Scientist: A lysine stands out among the small and nonpolar residues of a helix on our target, carbon monoxide dehydrogenase subunit G from Metallosphaera. The binder is a nanobody.

Target sequence: MSKIGGVEKVRDNDKAMTFLSDYRNLLECIPGVRRMESGRFVVEASIGPMRVELSGEVKEHKVTGRQVTNLMEVLGPGLTLVIKTIVEVGDNELNWSADYDISGALAKALQNTIGREAERVSRQIISCTVSKINAK

Starting nanobody: QVKLQQSGGGLVQPGGSLRLSCAASESISNIDLMGWYRQAPGNQRELVATIVQGRYPLYADSVKGRFTISRDNAKNTVYLQMNNLEPGDTAVYYCNLIVEDSSGVYLDYWGQGTQVTVSS

Predicted structure:
Amino acid sequence: MSKIGGVEKVRDNDKAMTFLSDYRNLLECIPGVRRMESGRFVVEASIGPMRVELSGEVKEHKVTGRQVTNLMEVLGPGLTLVIKTIVEVGDNELNWSADYDISGALAKALQNTIGREAERVSRQIISCTVSKINAK
Amino acid sequence: QVKLQQSGGGLVQPGGSLRLSCAASESISNIDLMGWYRQAPGNQRELVATIVQGRYPLYADSVKGRFTISRDNAKNTVYLQMNNLEPGDTAVYYCNLIVEDSSGVYLDYWGQGTQVTVSS
């Protein structure tokens, strides 16, 4: 069980909330995503020396005030990933945190690299999200 | 307790083939993952091939199309068939088994290592 987070600058709080309210905008920021239909998607991920095809599903995307909560489940052979992300927007800042749990026999086999890859991908999604929010 | 005995390495010319074997001391029918790793001098040990839940093989990009992982449950043995070997495949190869115990904890077992040398 791991936790990461950060604070990002946003130019327009209302635009940030509008963008984050639609989970499809977040899915478009997943590196390697190839298919997206409703809340389901397919991702080809590089984990260490392996390329692994993963299937994901948005289980929850809830907006409460200026807070967005997202829950995703991502599955592969011998690999289960559950990610809970909380984002709060205010004062031209996007405060985010993500808790993730990675399990399965393939996760054990790749334990030296899988946490770093999960963190790297999460930060890429946030960077993509912030860039699109801040675009004119 | 599972013990793993490896065999089948050696010296081979580029383009040649070798078959690595890894024999388990007990039945392997309850194993969640079987894998082959390799470690070249100066490098970290890397996963080369896996067979997940007894049916889903995965391979490192560097060996796809050249290496094949398989198992023979009757002989309690897992194999790595290595074809079209290149000097870059030179390494000590280790087999690895991952088993989930009754408490849901993943345990791993390692073979002793087998040297593979590819030289012109």
């Amino acid at each position: 069980m791991s936790k990461i987070g950060g604070v990002e600058k946003v130019r327009d709080n209302d635009k940030a909330m509008t963008f984050l309210s639609d989970y499809r905008n977040l899915l478009e920021c997943i590196p390697g995503v190839r298919r997206m239909e409703s809340g389901r998607f397919v991702v080809e991920a590089s984990i260490g020396p392996m390329r692994v095809e993963l299937s994901g599903e948005v289980k929850e995307h809830k907006v409460t005030g200026r807070q967005v909560t997202n829950l995703m489940e991502v599955l592969g052979p011998g690999l289960t990933l559950v990610i809970k992300t909380i984002v709060e927007v205010g004062d031209n800042e996007l405060n985010w945190s993500a808790d993730y749990d990675i399990s399965g026999a393939l996760a054990k086999a790749l334990q030296n690299t899988i946490g770093r890859e999960a963190e790297r991908v999460s930060r890429q999604i946030i960077s993509c999200t912030v860039s699109k929010i801040n675009a004119k | 307790q599972v013990k793993l005995q490896q065999s089948g390495g050696g010296l081979v010319q580029p383009g040649g083939s070798l078959r690595l074997s890894c024999a388990a001391s007990e039945s392997i029918s309850n194993i969640d993952l079987m894998g082959w790793y390799r470690q070249a001098p100066g490098n970290q040990r890397e996963l080369v091939a896996t067979i997940v839940q007894g049916r889903y093989p995965l391979y490192a990009d560097s060996v796809k199309g050249r290496f094949t992982i398989s198992r023979d449950n009757a002989k309690n043995t897992v194999y790595l068939q290595m074809n079209n070997l290149e000097p870059g495949d030179t390494a000590v190869y280790y087999c690895n088994l991952i088993v989930e115990d009754s408490s849901g904890v993943y345990l791993d077992y390692w073979g002793q290592g087998t040297q593979v040398t590819v030289s012109s």

Colleague: The structures are computed, so read every effect on binding as a prediction rather than a measurement. Numbering runs sequentially along each chain, without an antibody scheme.

That lysine is the target's Lys108. The nanobody's Leu33, Tyr37, Ile98 and Tyr106 gather around its helix, while Val52 and Tyr56 meet the target's Pro77 loop. Framework residues Leu47, Ala60 and Asp61 cover the target's stretch from Pro49 to Arg51. Each mutant alters the nanobody and is compared with the current lead, initially this starting design.

Scientist: Take Ile98 to Val with Tyr106 to Leu, both in CDR3. Ile98 rests on the target's Lys108 and Ala109, and Tyr106 on its Gly104, Ala105 and Lys108. Is this mutant predicted to bind more tightly?

Colleague: No, predicted binding is far weaker, and no reliable pose emerges. Both replacements shrink side chains facing the helix, which may cost packing, but their effects can't be separated.

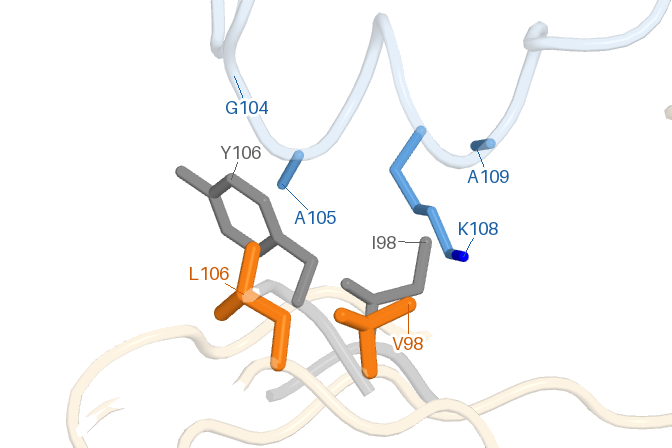
Tyr106 to Leu and Ile98 to Val on the earlier pose near the target's Gly104, Ala105, Lys108 and Ala109, with old side chains gray, new ones orange and target residues blue. The close-ups each come from a single predicted structure, whose polar contacts are dashed; only those that persist from model to model count as bonds in the text.

Scientist: What does Tyr106 to Arg alone do, at that same helix contact?

Colleague: It greatly weakens predicted binding and leaves the placement uncertain. A flat ring can cover the backbone exposed by glycine and alanine and lie along a lysine's hydrocarbon stem. Flexible, charged arginine probably substitutes poorly for it.

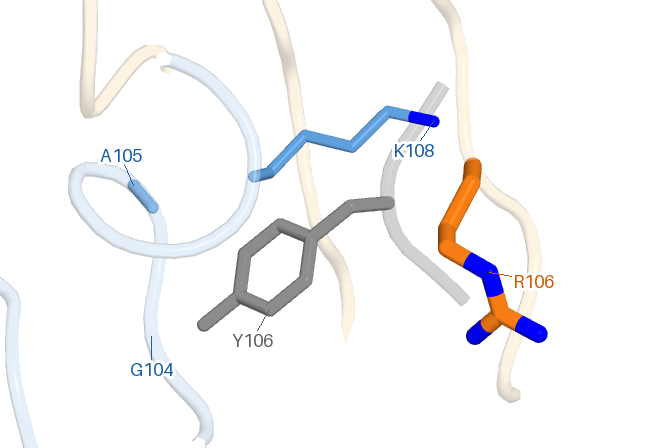
Tyr106 to Arg on the earlier pose, by the target's Gly104, Ala105 and Lys108.

Scientist: Tyr59 in CDR2 only grazes the target's Pro49 and Met50. Is binding impaired by Tyr59 to Phe together with Tyr106 to Ile at the helix?

Colleague: Yes, severely in the prediction, with no dependable pose. Position 59 loses just a hydroxyl, so I suspect the lost ring at 106, though this pair doesn't isolate it.

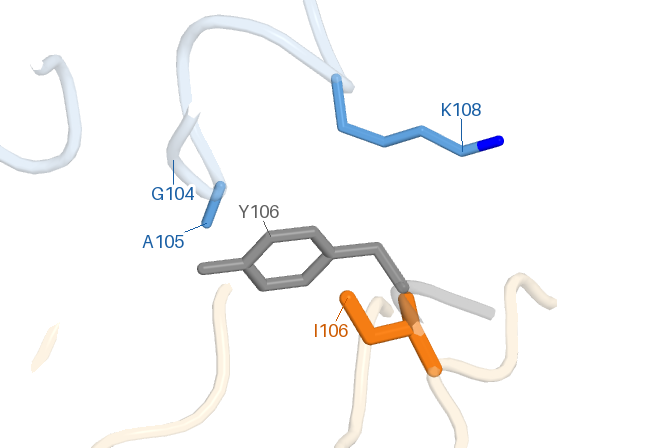
Tyr106 to Ile on the earlier pose, beside the target's Gly104, Ala105 and Lys108.

Scientist: I'm worried about combining Tyr56 to Thr, Ile98 to Leu and Tyr106 to Glu. Tyr56 lies against the target's Pro77, and the others against its helix. Should I be?

Colleague: Yes, binding is predicted to worsen sharply, and the complex is poorly defined. Glutamate could in principle pair with the target's Lys108, but any benefit is apparently outweighed when two rings disappear and position 98 changes shape.

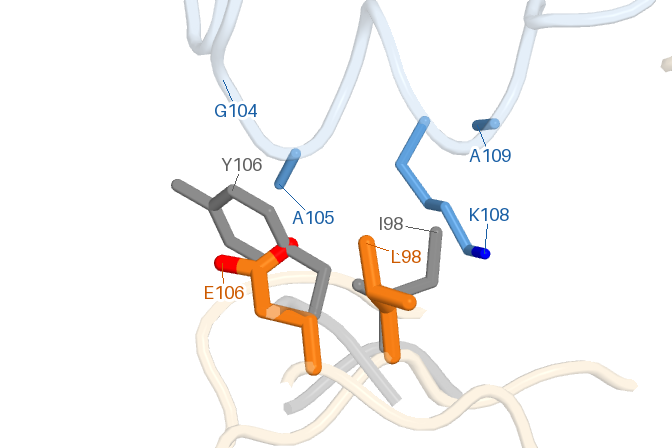
Tyr106 to Glu and Ile98 to Leu on the earlier pose, with the target's Gly104, Ala105, Lys108 and Ala109.

Scientist: Leu33 in CDR1 nestles against the target's Ala105, Leu106 and Ala109. How does binding shift, if at all, with Leu33 to Phe, Tyr59 to Leu at the rim and Tyr106 to Arg on the helix?

Colleague: The prediction shifts far downward, without a trustworthy pose. Phenylalanine might crowd the helix, but the arginine is already damaging alone, so we learn little about its companions.

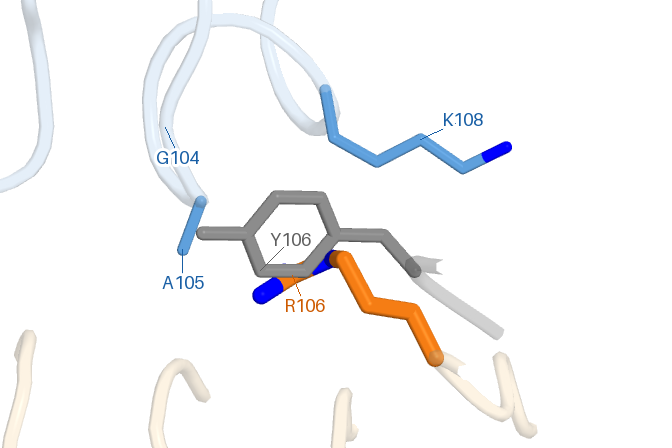
Tyr106 to Arg from the triple mutant, on the earlier pose near the target's Gly104, Ala105 and Lys108.

Scientist: Does Tyr106 to Met, alone against the helix, leave binding intact?

Colleague: No, it badly impairs predicted binding, and the nanobody has no clear placement. Methionine is uncharged and hydrophobic, so greasiness seems insufficient. The tyrosine's broad, rigid shape probably matters.

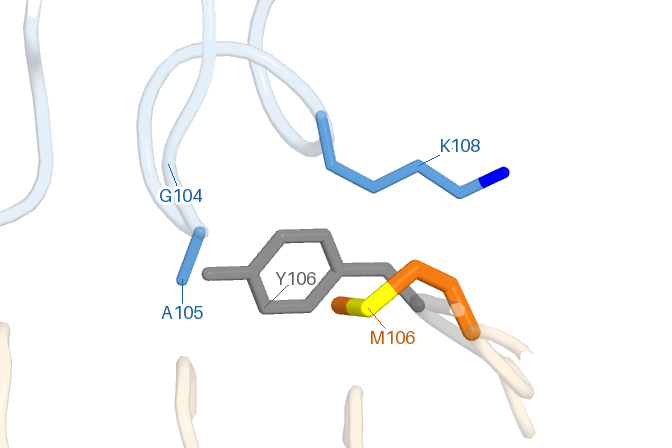
Tyr106 to Met on the earlier pose, facing the target's Gly104, Ala105 and Lys108.

Scientist: Now pair Tyr59 to Leu, at the fringe by the target's Met50, with Tyr106 to Ile on the helix. Is tighter binding expected?

Colleague: No, it's expected to be much weaker, again without a credible pose. Isoleucine at 106 fares badly with either partner at 59, which points toward their shared replacement.

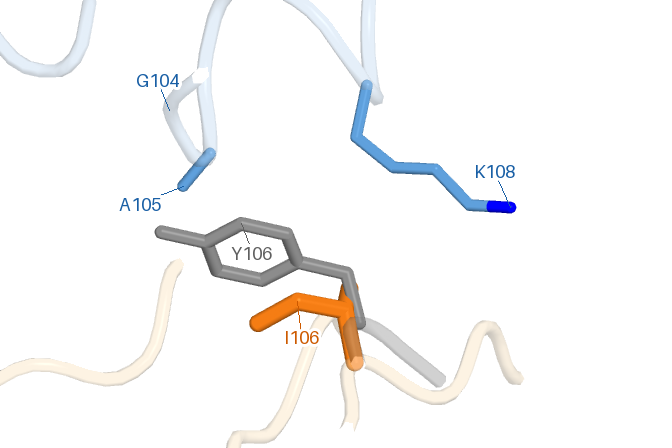
Tyr106 to Ile from this pair, on the earlier pose with the target's Gly104, Ala105 and Lys108.

Scientist: Val99 in CDR3 has no lasting contact with the target. What does Val99 to Glu do?

Colleague: It strengthens predicted binding, and this mutant becomes the current lead. The glutamate makes no persistent contact either, so the interface doesn't explain the gain. An effect on loop shape or overall charge is conceivable.

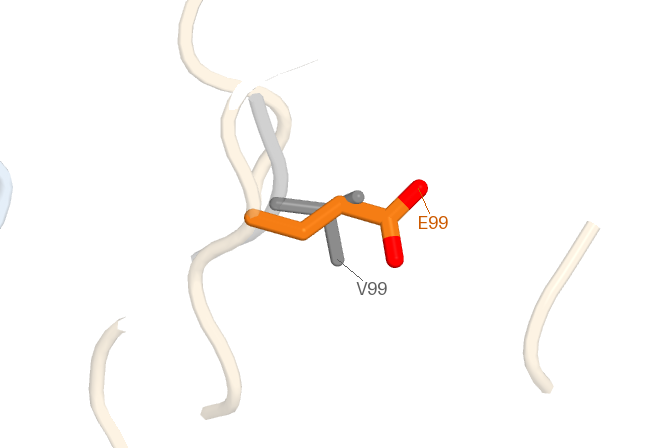
Val99 to Glu, with no target residue close enough to be drawn.

Scientist: On that lead, is binding impaired by Tyr59 to Leu with Asp108 to Ser? The tyrosine brushes the target's Pro49 and Met50, and the aspartate, in CDR3, brushes its Lys108.

Colleague: No, predicted binding is preserved, and the lead stays unchanged. Leu59 still skims the target's Met50, and Ser108 its Lys108. Such marginal contacts seem to need neither the ring nor the negative charge.

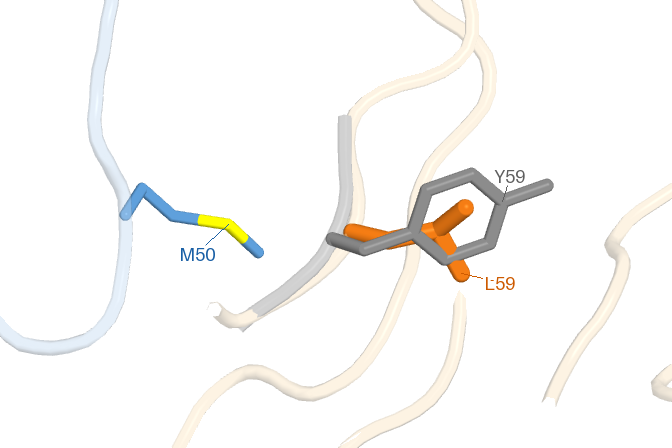
Tyr59 to Leu beside the target's Met50.

Scientist: Leu58 in CDR2 leans on the target's Leu106. Should I worry about Leu58 to Phe, along with Tyr59 to Glu and Asp108 to Glu at those two marginal contacts?

Colleague: Yes, predicted binding falls steeply and the pose becomes unreliable. A ring at 58 may fit poorly, or the charge at 59 may be unwelcome near the target's Met50. No single replacement can be blamed.

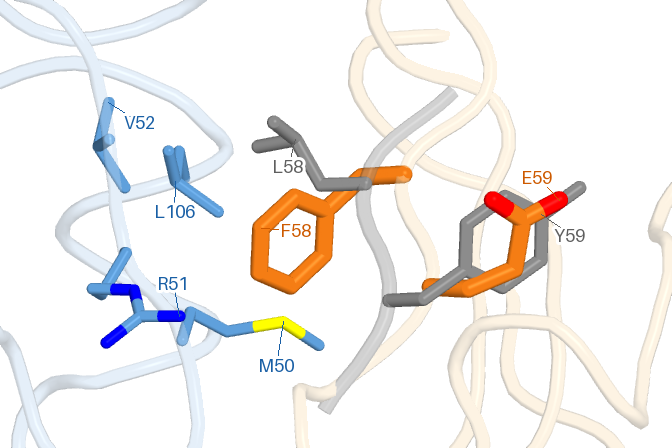
Leu58 to Phe and Tyr59 to Glu on the earlier pose, near the target's Met50, Arg51, Val52 and Leu106.

Scientist: How does binding shift with Tyr56 to Arg and Leu58 to Ser? The original residues cover the target's Pro77 and Leu106, respectively.

Colleague: It shifts far downward in the prediction, with no convincing placement. Aromatic rings stack well on proline, and leucines pack well together. Exchanging both for polar side chains likely strips the cover from this nonpolar patch.

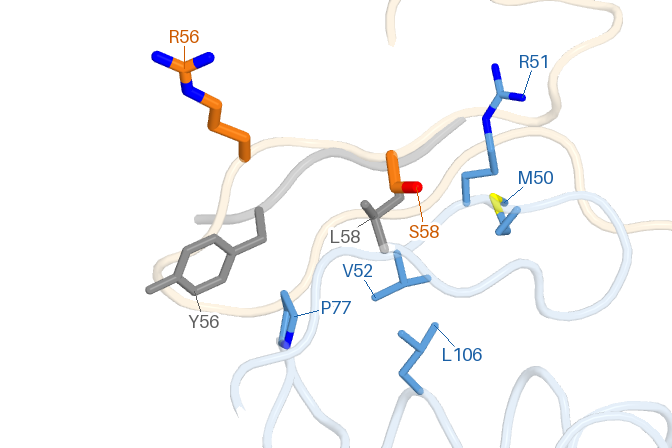
Leu58 to Ser and Tyr56 to Arg on the earlier pose, with the target's Met50, Arg51, Val52, Pro77 and Leu106.

Scientist: Val105 and Leu107 flank the nanobody's Tyr106, and neither consistently touches the target. Does Val105 to Glu with Leu107 to Ile leave binding intact?

Colleague: Yes, and it improves predicted binding, so both join Glu99 in the current lead. Neither new residue engages the target steadily. They might help position the tyrosine, but the contacts offer no explanation, and the credit belongs to the pair.

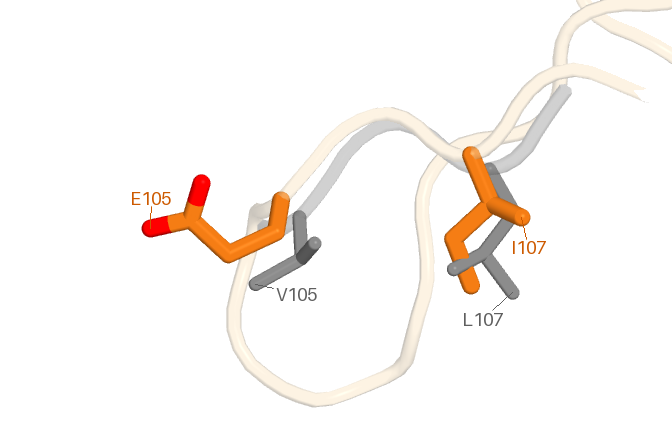
Val105 to Glu and Leu107 to Ile, with no target residue near enough to show.

Scientist: Consider Ser29 to Arg in CDR1 and Gln53 to Glu in CDR2. Ser29 has no stable target contact, and Gln53 just reaches the target's Gly78. Is this mutant predicted to bind more tightly?

Colleague: No, predicted binding is essentially unchanged, so the pair isn't kept. Arg29 finds no steady partner and Glu53 only skims that glycine, which may leave the new charges little to act on.

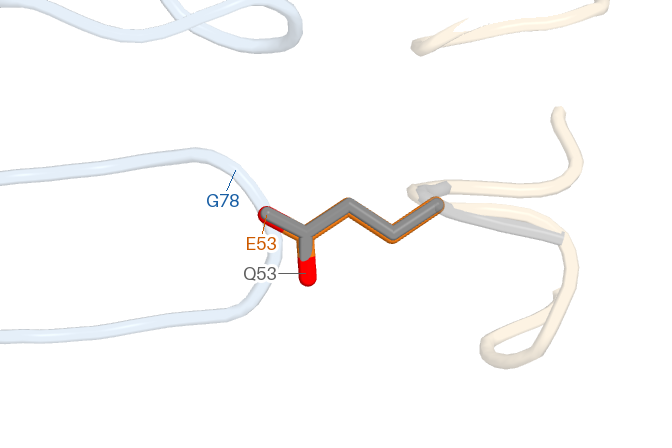
Gln53 to Glu next to the target's Gly78.

Scientist: What does Asp32 to Pro do when combined with Tyr106 to Trp? Asp32 in CDR1 lightly touches the target's Ala105, which the tyrosine also covers.

Colleague: It weakens predicted binding drastically, leaving no well-defined pose. Tryptophan is aromatic but may be too bulky, and proline could distort CDR1 beside Leu33. Either could be responsible.

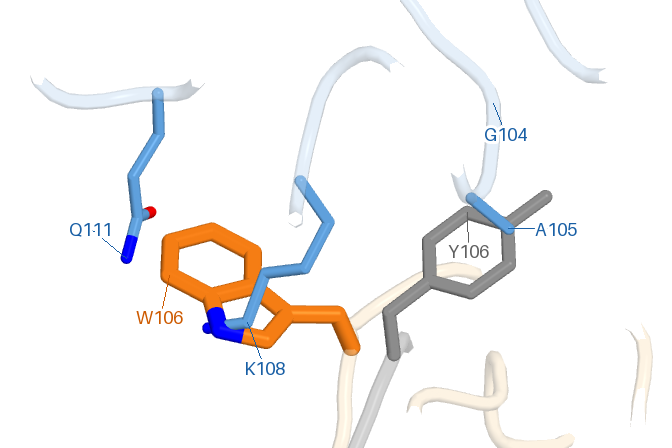
Tyr106 to Trp on the earlier pose, by the target's Gly104, Ala105, Lys108 and Gln111.

Scientist: Within CDR2, take Val52 to Ile, Gln53 to Glu and Pro57 to Leu. Val52 sits on the target's Pro77, Gln53 grazes its Gly78, and Pro57 has no regular contact. Is binding impaired?

Colleague: Not at all; predicted binding is enhanced, and all three enter the current lead. Ile52 keeps the target's Pro77 and also reaches its Leu106, while Glu53 still grazes Gly78 and Leu57 makes no steady contact. Isoleucine's extra carbon plausibly fills a gap, though its contribution isn't isolated.

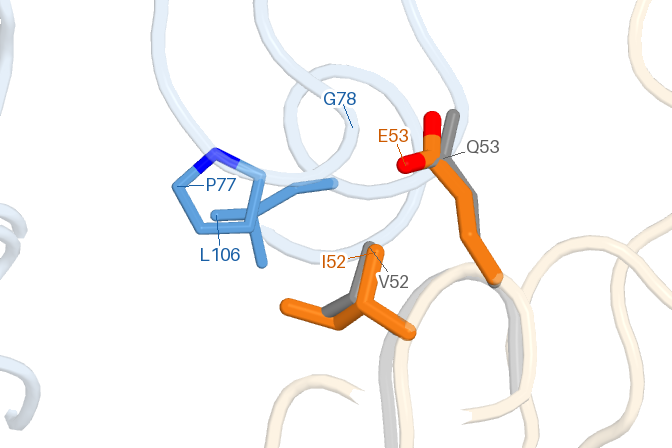
Val52 to Ile and Gln53 to Glu among the target's Pro77, Gly78 and Leu106.

Scientist: With Ile52 bridging the target's Pro77 and Leu106, should I be worried about Ile52 to Leu?

Colleague: Yes, binding is predicted to worsen, so isoleucine stays. Leucine touches the same residues, and the nanobody's Glu53 even gains a hydrogen bond to the backbone of the target's Gly78. Those contacts don't account for the decline. Perhaps branching next to the backbone, shared by valine and isoleucine, suits this position.

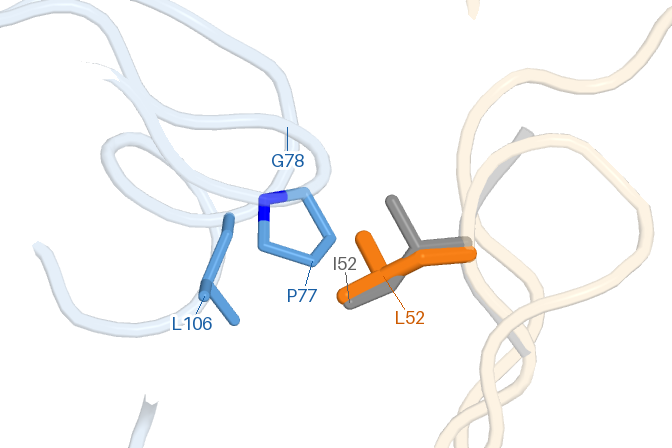
Ile52 to Leu near the target's Pro77, Gly78 and Leu106.

Scientist: Tyr106 still spans the target's Gly104, Ala105 and Lys108. How does binding shift with Tyr106 to Asp?

Colleague: Far downward, according to the prediction. Asp106 touches only the lysine. The nanobody's Leu33 also loses the target's Leu106 and Ala109, and Ile98 loses Ala109. The ring seems to help seat its neighbors on the helix, a role that a charge opposite to the lysine's doesn't fill.

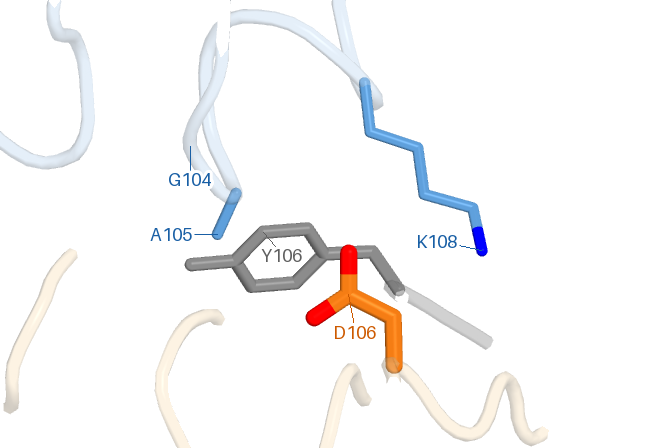
Tyr106 to Asp with the target's Gly104, Ala105 and Lys108.

Scientist: Ile107 in CDR3 makes no sustained target contact. Does Ile107 to Val leave binding intact?

Colleague: Yes, predicted binding is essentially untouched, and the lead keeps isoleucine. Valine has no steady contact either, so the missing carbon probably matters little.

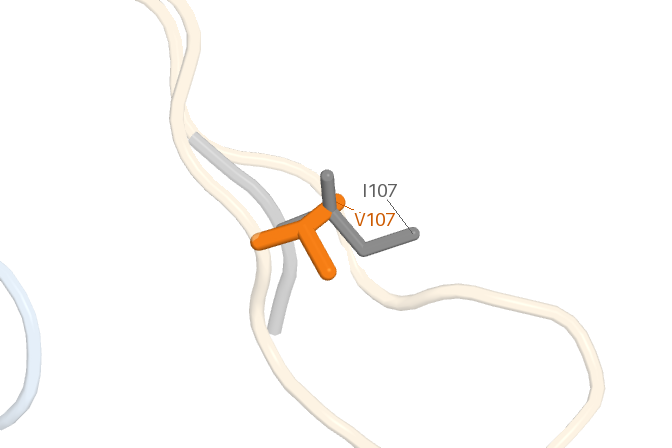
Ile107 to Val, with no target residue within drawing range.

Scientist: Which design comes out best overall?

Colleague: The one carrying Val52 to Ile, Gln53 to Glu, Pro57 to Leu, Val99 to Glu, Val105 to Glu and Leu107 to Ile. It is predicted to bind far better than the start, with a confidently modeled interface.

Its sequence: QVKLQQSGGGLVQPGGSLRLSCAASESISNIDLMGWYRQAPGNQRELVATIIEGRYLLYADSVKGRFTISRDNAKNTVYLQMNNLEPGDTAVYYCNLIEEDSSGEYIDYWGQGTQVTVSS

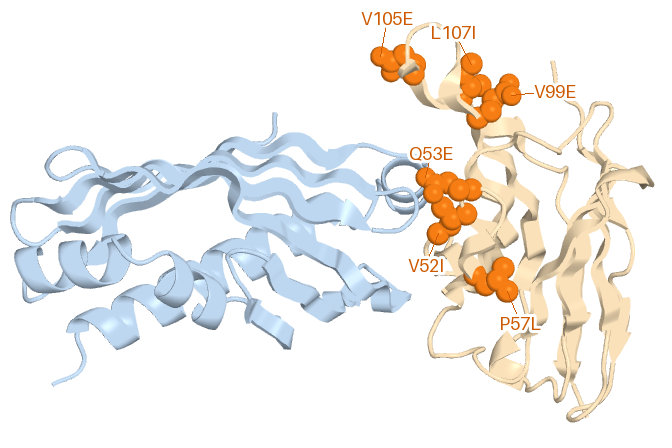
The whole final complex, with the target pale blue, the nanobody pale orange and side chains that differ from the start as orange spheres.

Scientist: So what does this target want from a binder?

Colleague: The predictions favor nonpolar cover for its helix. Keep the nanobody's Tyr106 over the target's Gly104, Ala105 and Lys108, supported by aliphatic Leu33 and Ile98, with Tyr37 hydrogen bonding to the backbone of the target's Ala109.

In CDR2 they favor Ile52 between the target's Pro77 and Leu106, the Tyr56 ring on that proline, and Leu58, which in the final model packs against the target's Val52. In the framework, Leu47 meets the target's Met50 and Leu110, Ala60 meets its Pro49, and Asp61 forms a backbone hydrogen bond with Pro49 and a salt bridge with Arg51. No mutant tests those framework contacts.

Away from direct contact, the predictions favor Glu99, and Glu105 together with Ile107, for reasons that remain unclear. They argue against replacing Tyr106, against leucine at 52, and against putting polar side chains at 56 and 58 together.